Design review of a minibinder against a nuclear transport factor 2 family protein

The target was a nuclear transport factor 2 family protein from Bacteroidota, possibly a single domain of it. Its site combined helices, strands and loops, with aromatic and aliphatic side chains among charged ones. All structures and binding outcomes here were computed, not measured.

Target sequence: MKSTENEKLVKTYFEHFNNHDWKKMAEMYTETADFKDPSLGVGIVKQTQQQTSKKYSELNKIFPDLKDEVKAVYPSGDNHIVVEFISTGTAPDNSKFELPICTIFTIKNGKITKDFTYYDNFEE

Starting binder, 67 residues: RIFIFIKIIFNFLKRKARKMKNGELSEEAEEQLEEVKDLISNPDGDDDEVIDEAFDMLLEIMEKISQ

The two are predicted to dock like this:
């Protein structure tokens, strides 16, 4: 059943994220994937696997303890899965962030084609 | 979701700049942060270079005010 495979894919994705294996995480996307994020407004940004891997690698240097904790997974049909997770990290001044995030992954042929992310306004 | 981290870094730098005792450096950092905000507020659709430029600018500001 494809929804069970999608749940396994999501588990693997967050394992790579938490191991900071940015290349393996990025390879779970199609070569170019669509990204939507509140920080981008209403637009969609296209990113390659290499762009994604590079940005997370640079982010990881700033937040060495970057971590995602999955709270809930909601598969929807064969091609969508919704994930609720908490992203955490420590800033260079030792202050911490904790951000609840909801992401809708679109999955086709075992690869993530769309990564549409939603969260409340974040202010310190 | 990588894009939220630009905002997280931005907010951290703005907070740090406001607490600095060196007023000239503080004002310069806040001006540079405003330039980053202007840059990312007007993304042109599929222009991924704007995101990379904003990230690089934030790293430069961080290095400057951490000295």
């Amino acid at each position: 059943m494809k929804s069970t495979e999608n749940e396994k894919l999501v588990k693997t994705y967050f394992e790579h994220f938490n191991n900071h294996d940015w290349k393996k995480m990025a390879e779970m996307y199609t070569e170019t994937a669509d990204f939507k994020d509140p920080s981008l407004g209403v637009g969609i940004v296209k990113q390659t696997q290499q762009q994604t891997s590079k940005k997370y690698s640079e982010l990881n240097k700033i937040f060495p303890d970057l971590k995602d904790e999955v709270k809930a997974v909601y598969p929807s049909g064969d091609n969508h899965i919704v994930v609720e997770f908490i992203s955490t990290g420590t800033a260079p001044d030792n202050s911490k962030f904790e951000l609840p995030i909801c992401t809708i992954f679109t999955i086709k042929n075992g690869k993530i084609t769309k990564d549409f992310t939603y969260y409340d306004n974040f202010e310190e | 979701r990588i894009f939220i981290f630009i905002k997280i870094i931005f907010n951290f730098l703005k907070r740090k700049a406001r607490k600095m005792k060196n007023g000239e450096l503080s004002e310069e950092a806040e001006e540079q942060l405003e330039e980053v905000k202007d840059l990312i507020s007007n993304p042109d659709g599929d222009d991924d270079e704007v995101i990379d430029e904003a990230f690089d600018m934030l790293l430069e500001i961080m290095e400057k005010i951490s000295q």

The starting binder made most of its contacts through its N-terminus and first helix, and the rest through its third helix. Each round mutated the running best, and mutations were carried forward only where stated.

Round 1 changed R to Q at position 1. R1 had touched target F17, F85 and T117, hydrogen-bonded to Y56 and formed a salt bridge with D68. Predicted affinity was about the same. Q1 hydrogen-bonded to target D68 and S87, which probably compensated for the lost charge pair.

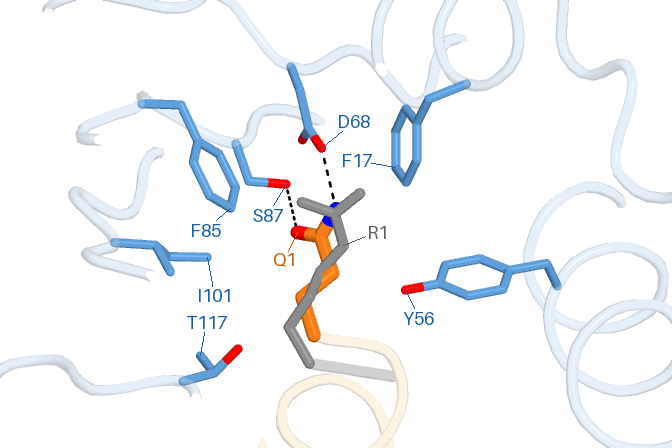
R to Q at position 1 near target Y56, D68 and S87, with the old side chain gray, the new one orange and target residues blue. These views use one predicted model apiece and draw its polar contacts as dashes; the text counts only contacts that most of the models share.

Round 2 changed R to V at position 15 and D to N at 52. R15 had bonded to target S95 and E124, and D52 had paired with target K55. The modelled bond was far weaker than in the running best. No reliable pose emerged, perhaps because both salt bridges were removed.

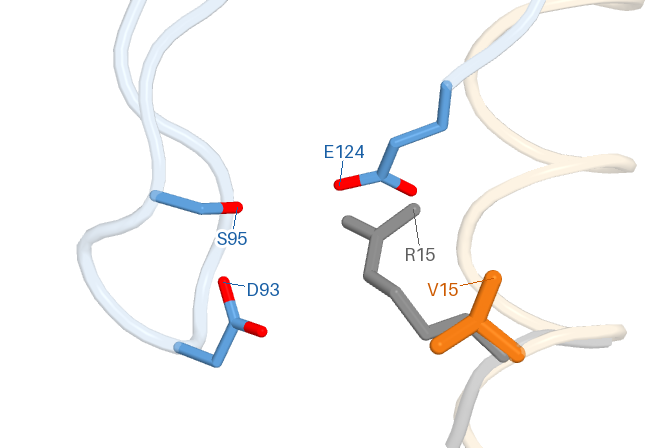
R to V at position 15, overlaid on the earlier pose, with target D93, S95 and E124.

Round 3 combined R to Q at position 1 with F to L at 5, where F5 had rested against target L59, L66 and F97. This variant was a stronger predicted binder and became the running best. L5 kept those neighbors and added target F63. Since Q1 alone had been neutral, the gain probably came from leucine fitting this hydrophobic pocket better than a rigid ring.

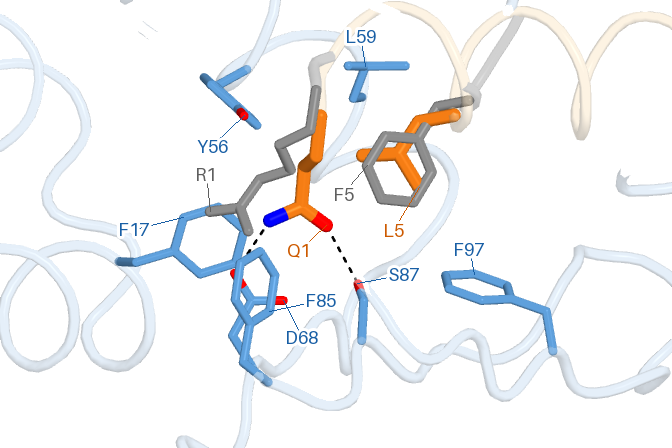
R to Q at position 1 and F to L at 5, with target F17, L59, D68 and F97.

Round 4 changed I to F at position 2, R to Y at 15, D to Q at 52 and F to Y at 55. I2 had touched target T52, K55, Y56 and L59, and R15 now paired with target D93. Binder D52 had bonded to target Q51 and K55, and binder F55 had lain along target K55, E58 and L59. Predicted affinity fell sharply. The binder could not be placed reliably, and crowding at position 2 could not be separated from the lost charges.

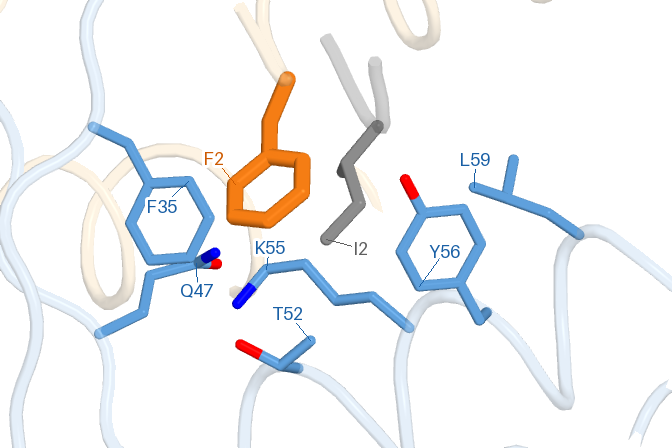
I to F at position 2, overlaid on the earlier pose, with target T52, K55 and Y56.

Round 5 changed I to W at position 6, R to Q at 15, P to K at 43 and D to Q at 52. I6 and P43 had grazed target L59 and L40, respectively, while R15 and D52 had held their salt bridges. Predicted affinity was severely compromised. W6 settled against target L59, but Q15 only brushed target E124, K43 found no lasting partner, and Q52 turned to target K54. The lost salt bridges may have outweighed the added packing.

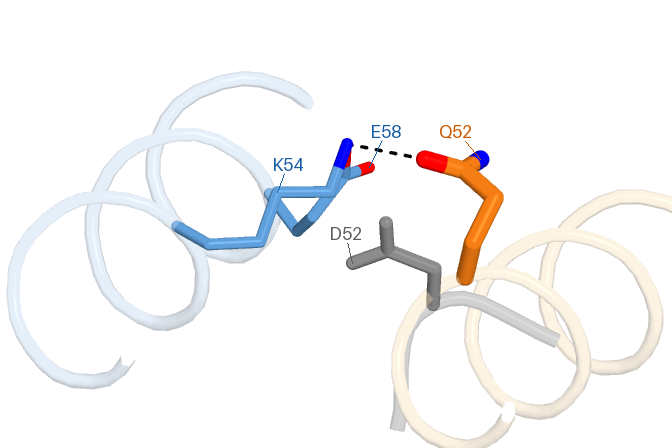
D to Q at position 52, with the old binder overlaid on the new pose, near target K54 and E58.

Round 6 changed I to R at position 2, I to V at 6, K to E at 7 and I to N at 40. I2 had sat against target Y56 and its neighbors. The others had made slight contacts, I6 with target L59, K7 with target S39, F122 and E123, and I40 with target S39. The mutations greatly weakened predicted binding. No dependable pose remained, possibly because R2 put a positive charge beside target K55 and E7 a negative one near target E123.

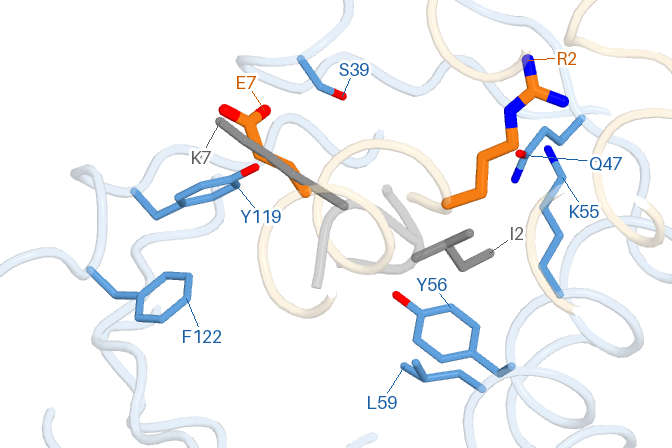
I to R at position 2 and K to E at 7, with target K55, Y56 and F122.

Round 7 changed I to Y at position 2, L to S at 5, I to F at 9 and R to Q at 15. I2 had touched target Y56, L5 had filled its pocket, I9 had met target I62 and F63, and R15 had paired with target D93. Afterward, predicted affinity was much lower. The pose was uncertain, and a small polar serine in the hydrophobic pocket was one plausible cause.

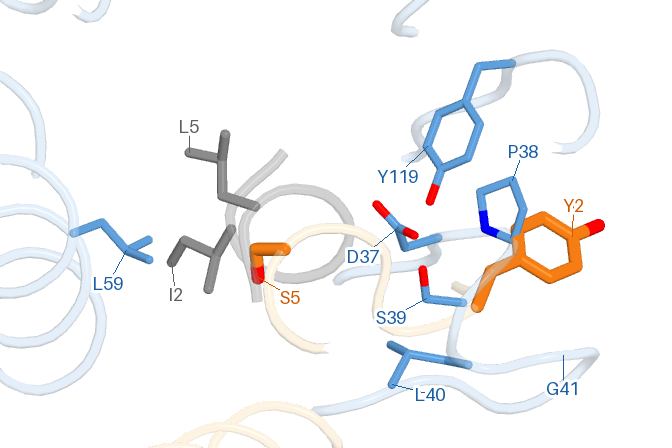
L to S at position 5 and I to Y at 2, overlaid on the earlier pose, with target D37, L40 and L59.

Round 8 changed R to K at position 15 and D to L at 52, the partners of target D93 and K55. The modelled bond was weaker than in the running best. K15 kept the charge but held no stable contact, and L52 leaned on target K54. Again, the missing salt bridges offered a likely explanation.

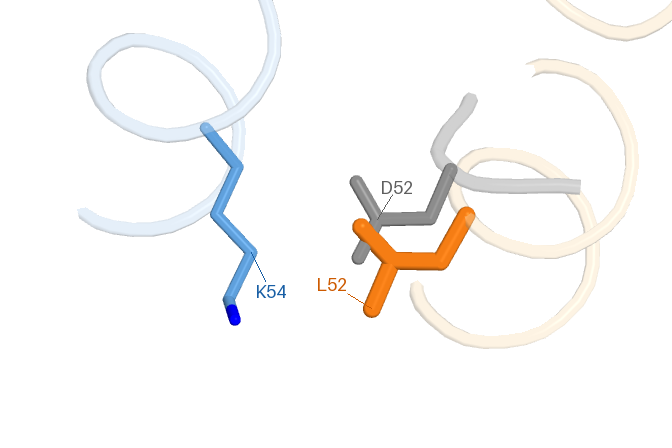
D to L at position 52, with the old binder overlaid on the new pose, near target K54.

Round 9 changed I to T at position 9, which had touched target I62 and F63. The variant was a stronger predicted binder and was carried forward. T9 only skimmed target L59, I62 and F63, while binder L5 traded target F63 for Y56. These contacts did not clearly explain the gain.

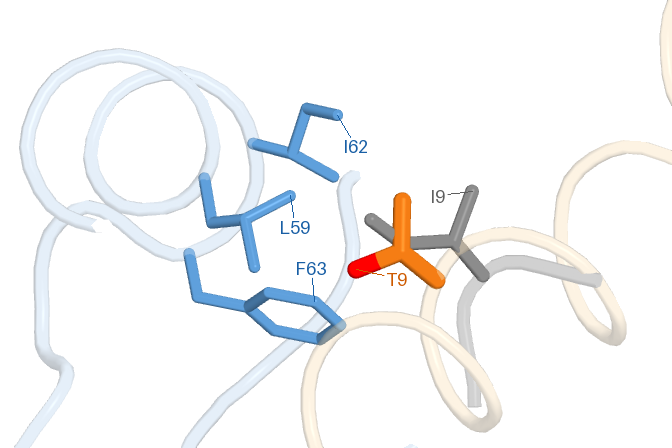
I to T at position 9, with target L59, I62 and F63.

Round 10 changed I to L at position 2 and G to A at 45. I2 had touched target K55 and Y56, and G45, in a loop, had brushed target K46. Predicted affinity dropped steeply. L2 preserved the old contacts, A45 made none that lasted, and binder L5 lost target Y56. The loop may have needed glycine's backbone freedom, though neither mutation was tested alone.

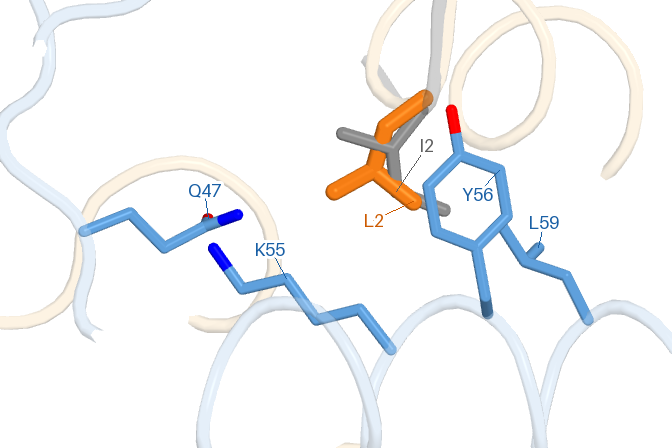
I to L at position 2, with target K55, Y56 and L59.

Round 11 changed L to E at position 5 and D to E at 44. L5 had nestled among target Y56, L59, L66 and F97, while D44 had no regular partner. Predicted affinity was badly compromised. No credible pose was found, most likely because burying a carboxylate among hydrophobic side chains is costly.

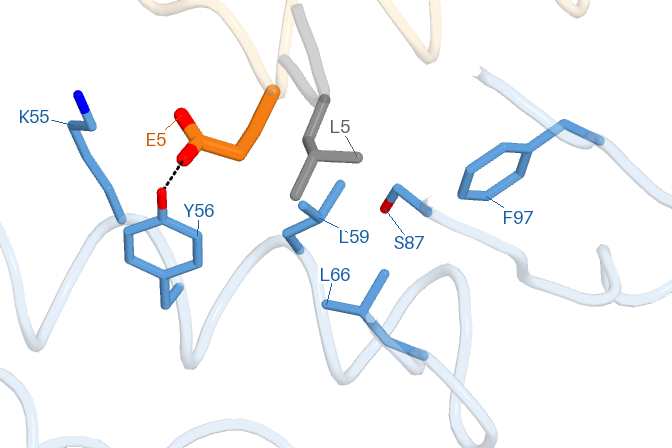
L to E at position 5, with target Y56, L59, L66 and F97.

Round 12 changed I to L at position 2, beside target K55 and Y56, and T to L at 9, which had skimmed target L59, I62 and F63. The pair strengthened predicted binding and entered the running best. L2 again kept the old contacts, while L9 fitted snugly against all three neighbors. As both threonine and leucine appeared in improvements at position 9, shape may have mattered more than hydrophobicity alone. L2's presence here also shifted suspicion for round 10 toward A45.

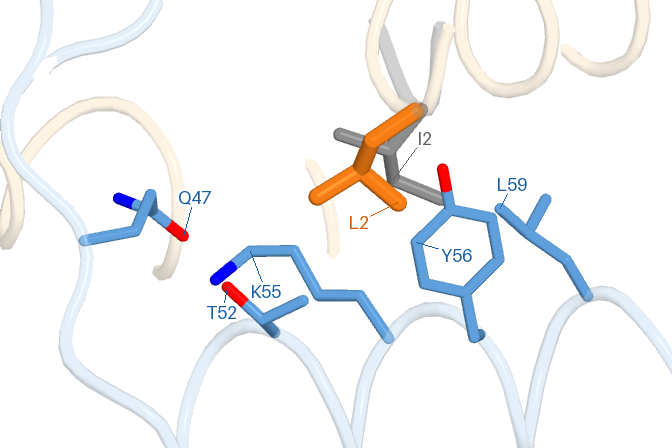
I to L at position 2, with target T52, K55 and Y56.

Round 13 changed I to V at position 51 and M to F at 62, which had touched target V45 and I62, respectively. Predicted affinity was essentially unchanged. Both contacts survived and F62 also reached target P92, suggesting that these positions tolerated different hydrophobic shapes.

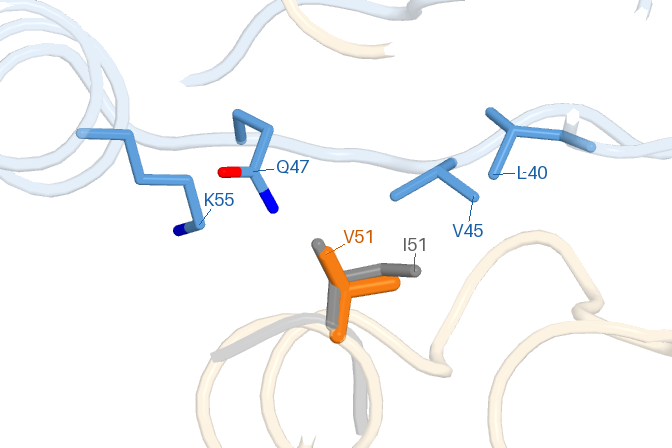
I to V at position 51, with target L40, V45 and Q47.

Round 14 changed Q to F at position 1, I to W at 4, I to F at 8 and D to K at 52. Q1 had bonded to target D68 and S87, and D52 to target Q51 and K55. I4 had touched target L99, Y119 and F122, and I8 target F63, F97 and F122. The modelled bond was much weaker than in the running best. The pose shifted, with all three new rings against target F97 and K52 beside target K54. Crowding, lost hydrogen bonds and charge reversal could each have contributed.

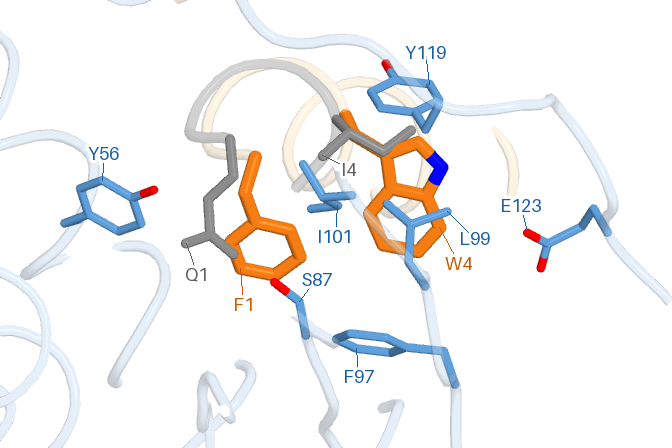
Q to F at position 1 and I to W at 4, with target S87, F97, L99 and Y119.

Round 15 changed I to A at position 4, K to Y at 7, E to K at 27 and I to F at 40. I4 had touched target L99, Y119 and F122, K7 had met target F122, E27 had no consistent contact, and I40 had grazed target S39. The variant was a stronger predicted binder and became the running best. A4 made a backbone hydrogen bond to target D37, Y7 lay against target S39 and F122, F40 met target L40, and K27 stayed unengaged. Binder R15 switched to target E123. The smaller A4 may have let the helix settle while the rings added packing, but no mutation was isolated.

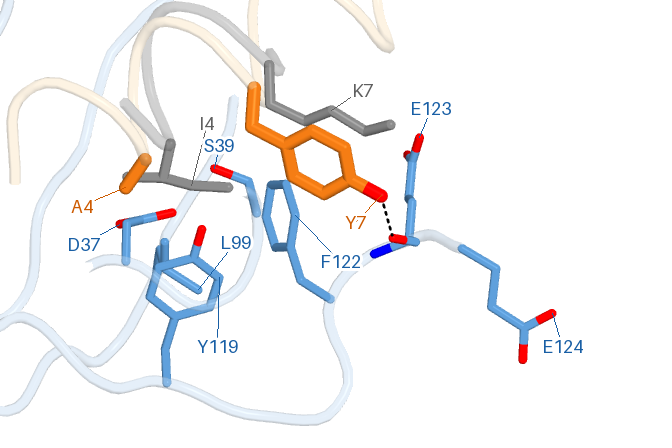
I to A at position 4 and K to Y at 7, with target D37, S39, Y119 and F122.

Round 16 changed D to E at position 52, which had bonded to target Q51 and K55. Predicted affinity fell sharply. E52 paired with target K54 instead and came close to the like-charged target E58, while binder L2, L5 and I8 each lost a contact. One extra methylene apparently misplaced the charge.

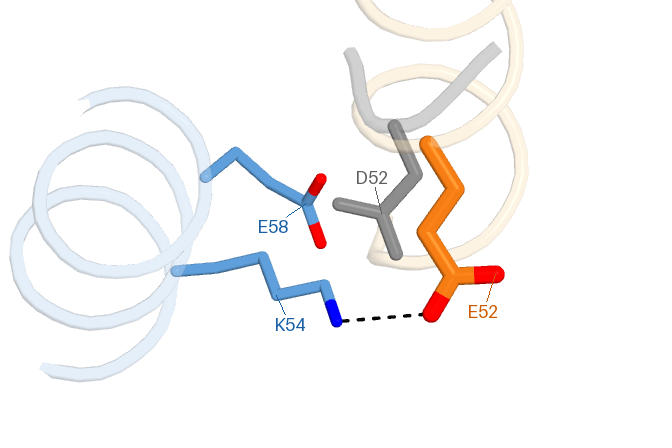
D to E at position 52, with the old binder overlaid on the new pose, near target K54 and E58.

The best design overall came from round 15. It carried Q1, L2, A4, L5, Y7, L9, K27 and F40, and was predicted to bind far better than the start, with a confidently modelled interface.

Final sequence: QLFALIYILFNFLKRKARKMKNGELSKEAEEQLEEVKDLFSNPDGDDDEVIDEAFDMLLEIMEKISQ

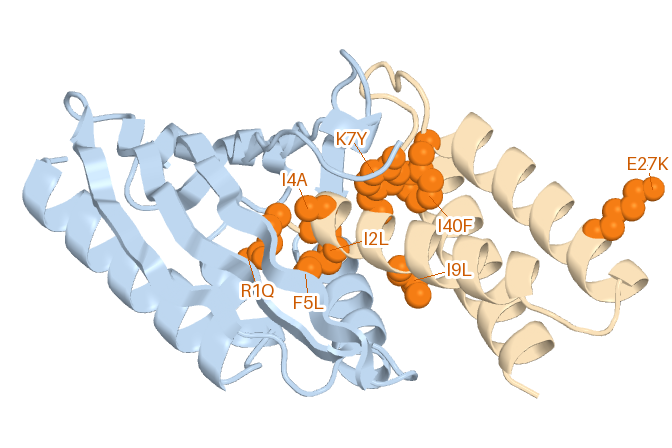
The final complex, with the target pale blue, the binder pale orange and side chains differing from the start as orange spheres.

The predictions favored a largely hydrophobic first helix. Binder L2, L5, I8 and L9 together covered target Y56, L59, I62, F63 and F97, with leucine the best residue tried at position 5. Binder F3, never mutated, lay against target F35, L40 and V45. Position 1 accepted either Q or R to engage target D68. A small residue at 4 and rings at 7 and 40 were favored as a group.

Among charged positions, the predictions favored aspartate at 52 for target Q51 and K55, since even glutamate fared much worse. Arginine at 15, near target D93, E123 and E124, also seemed worth keeping, although it was never changed alone. Also from combined mutations only, the predictions argued against polar or charged residues at 5, rings or arginine at 2, several large rings together near target F97, and loss of the glycine at 45.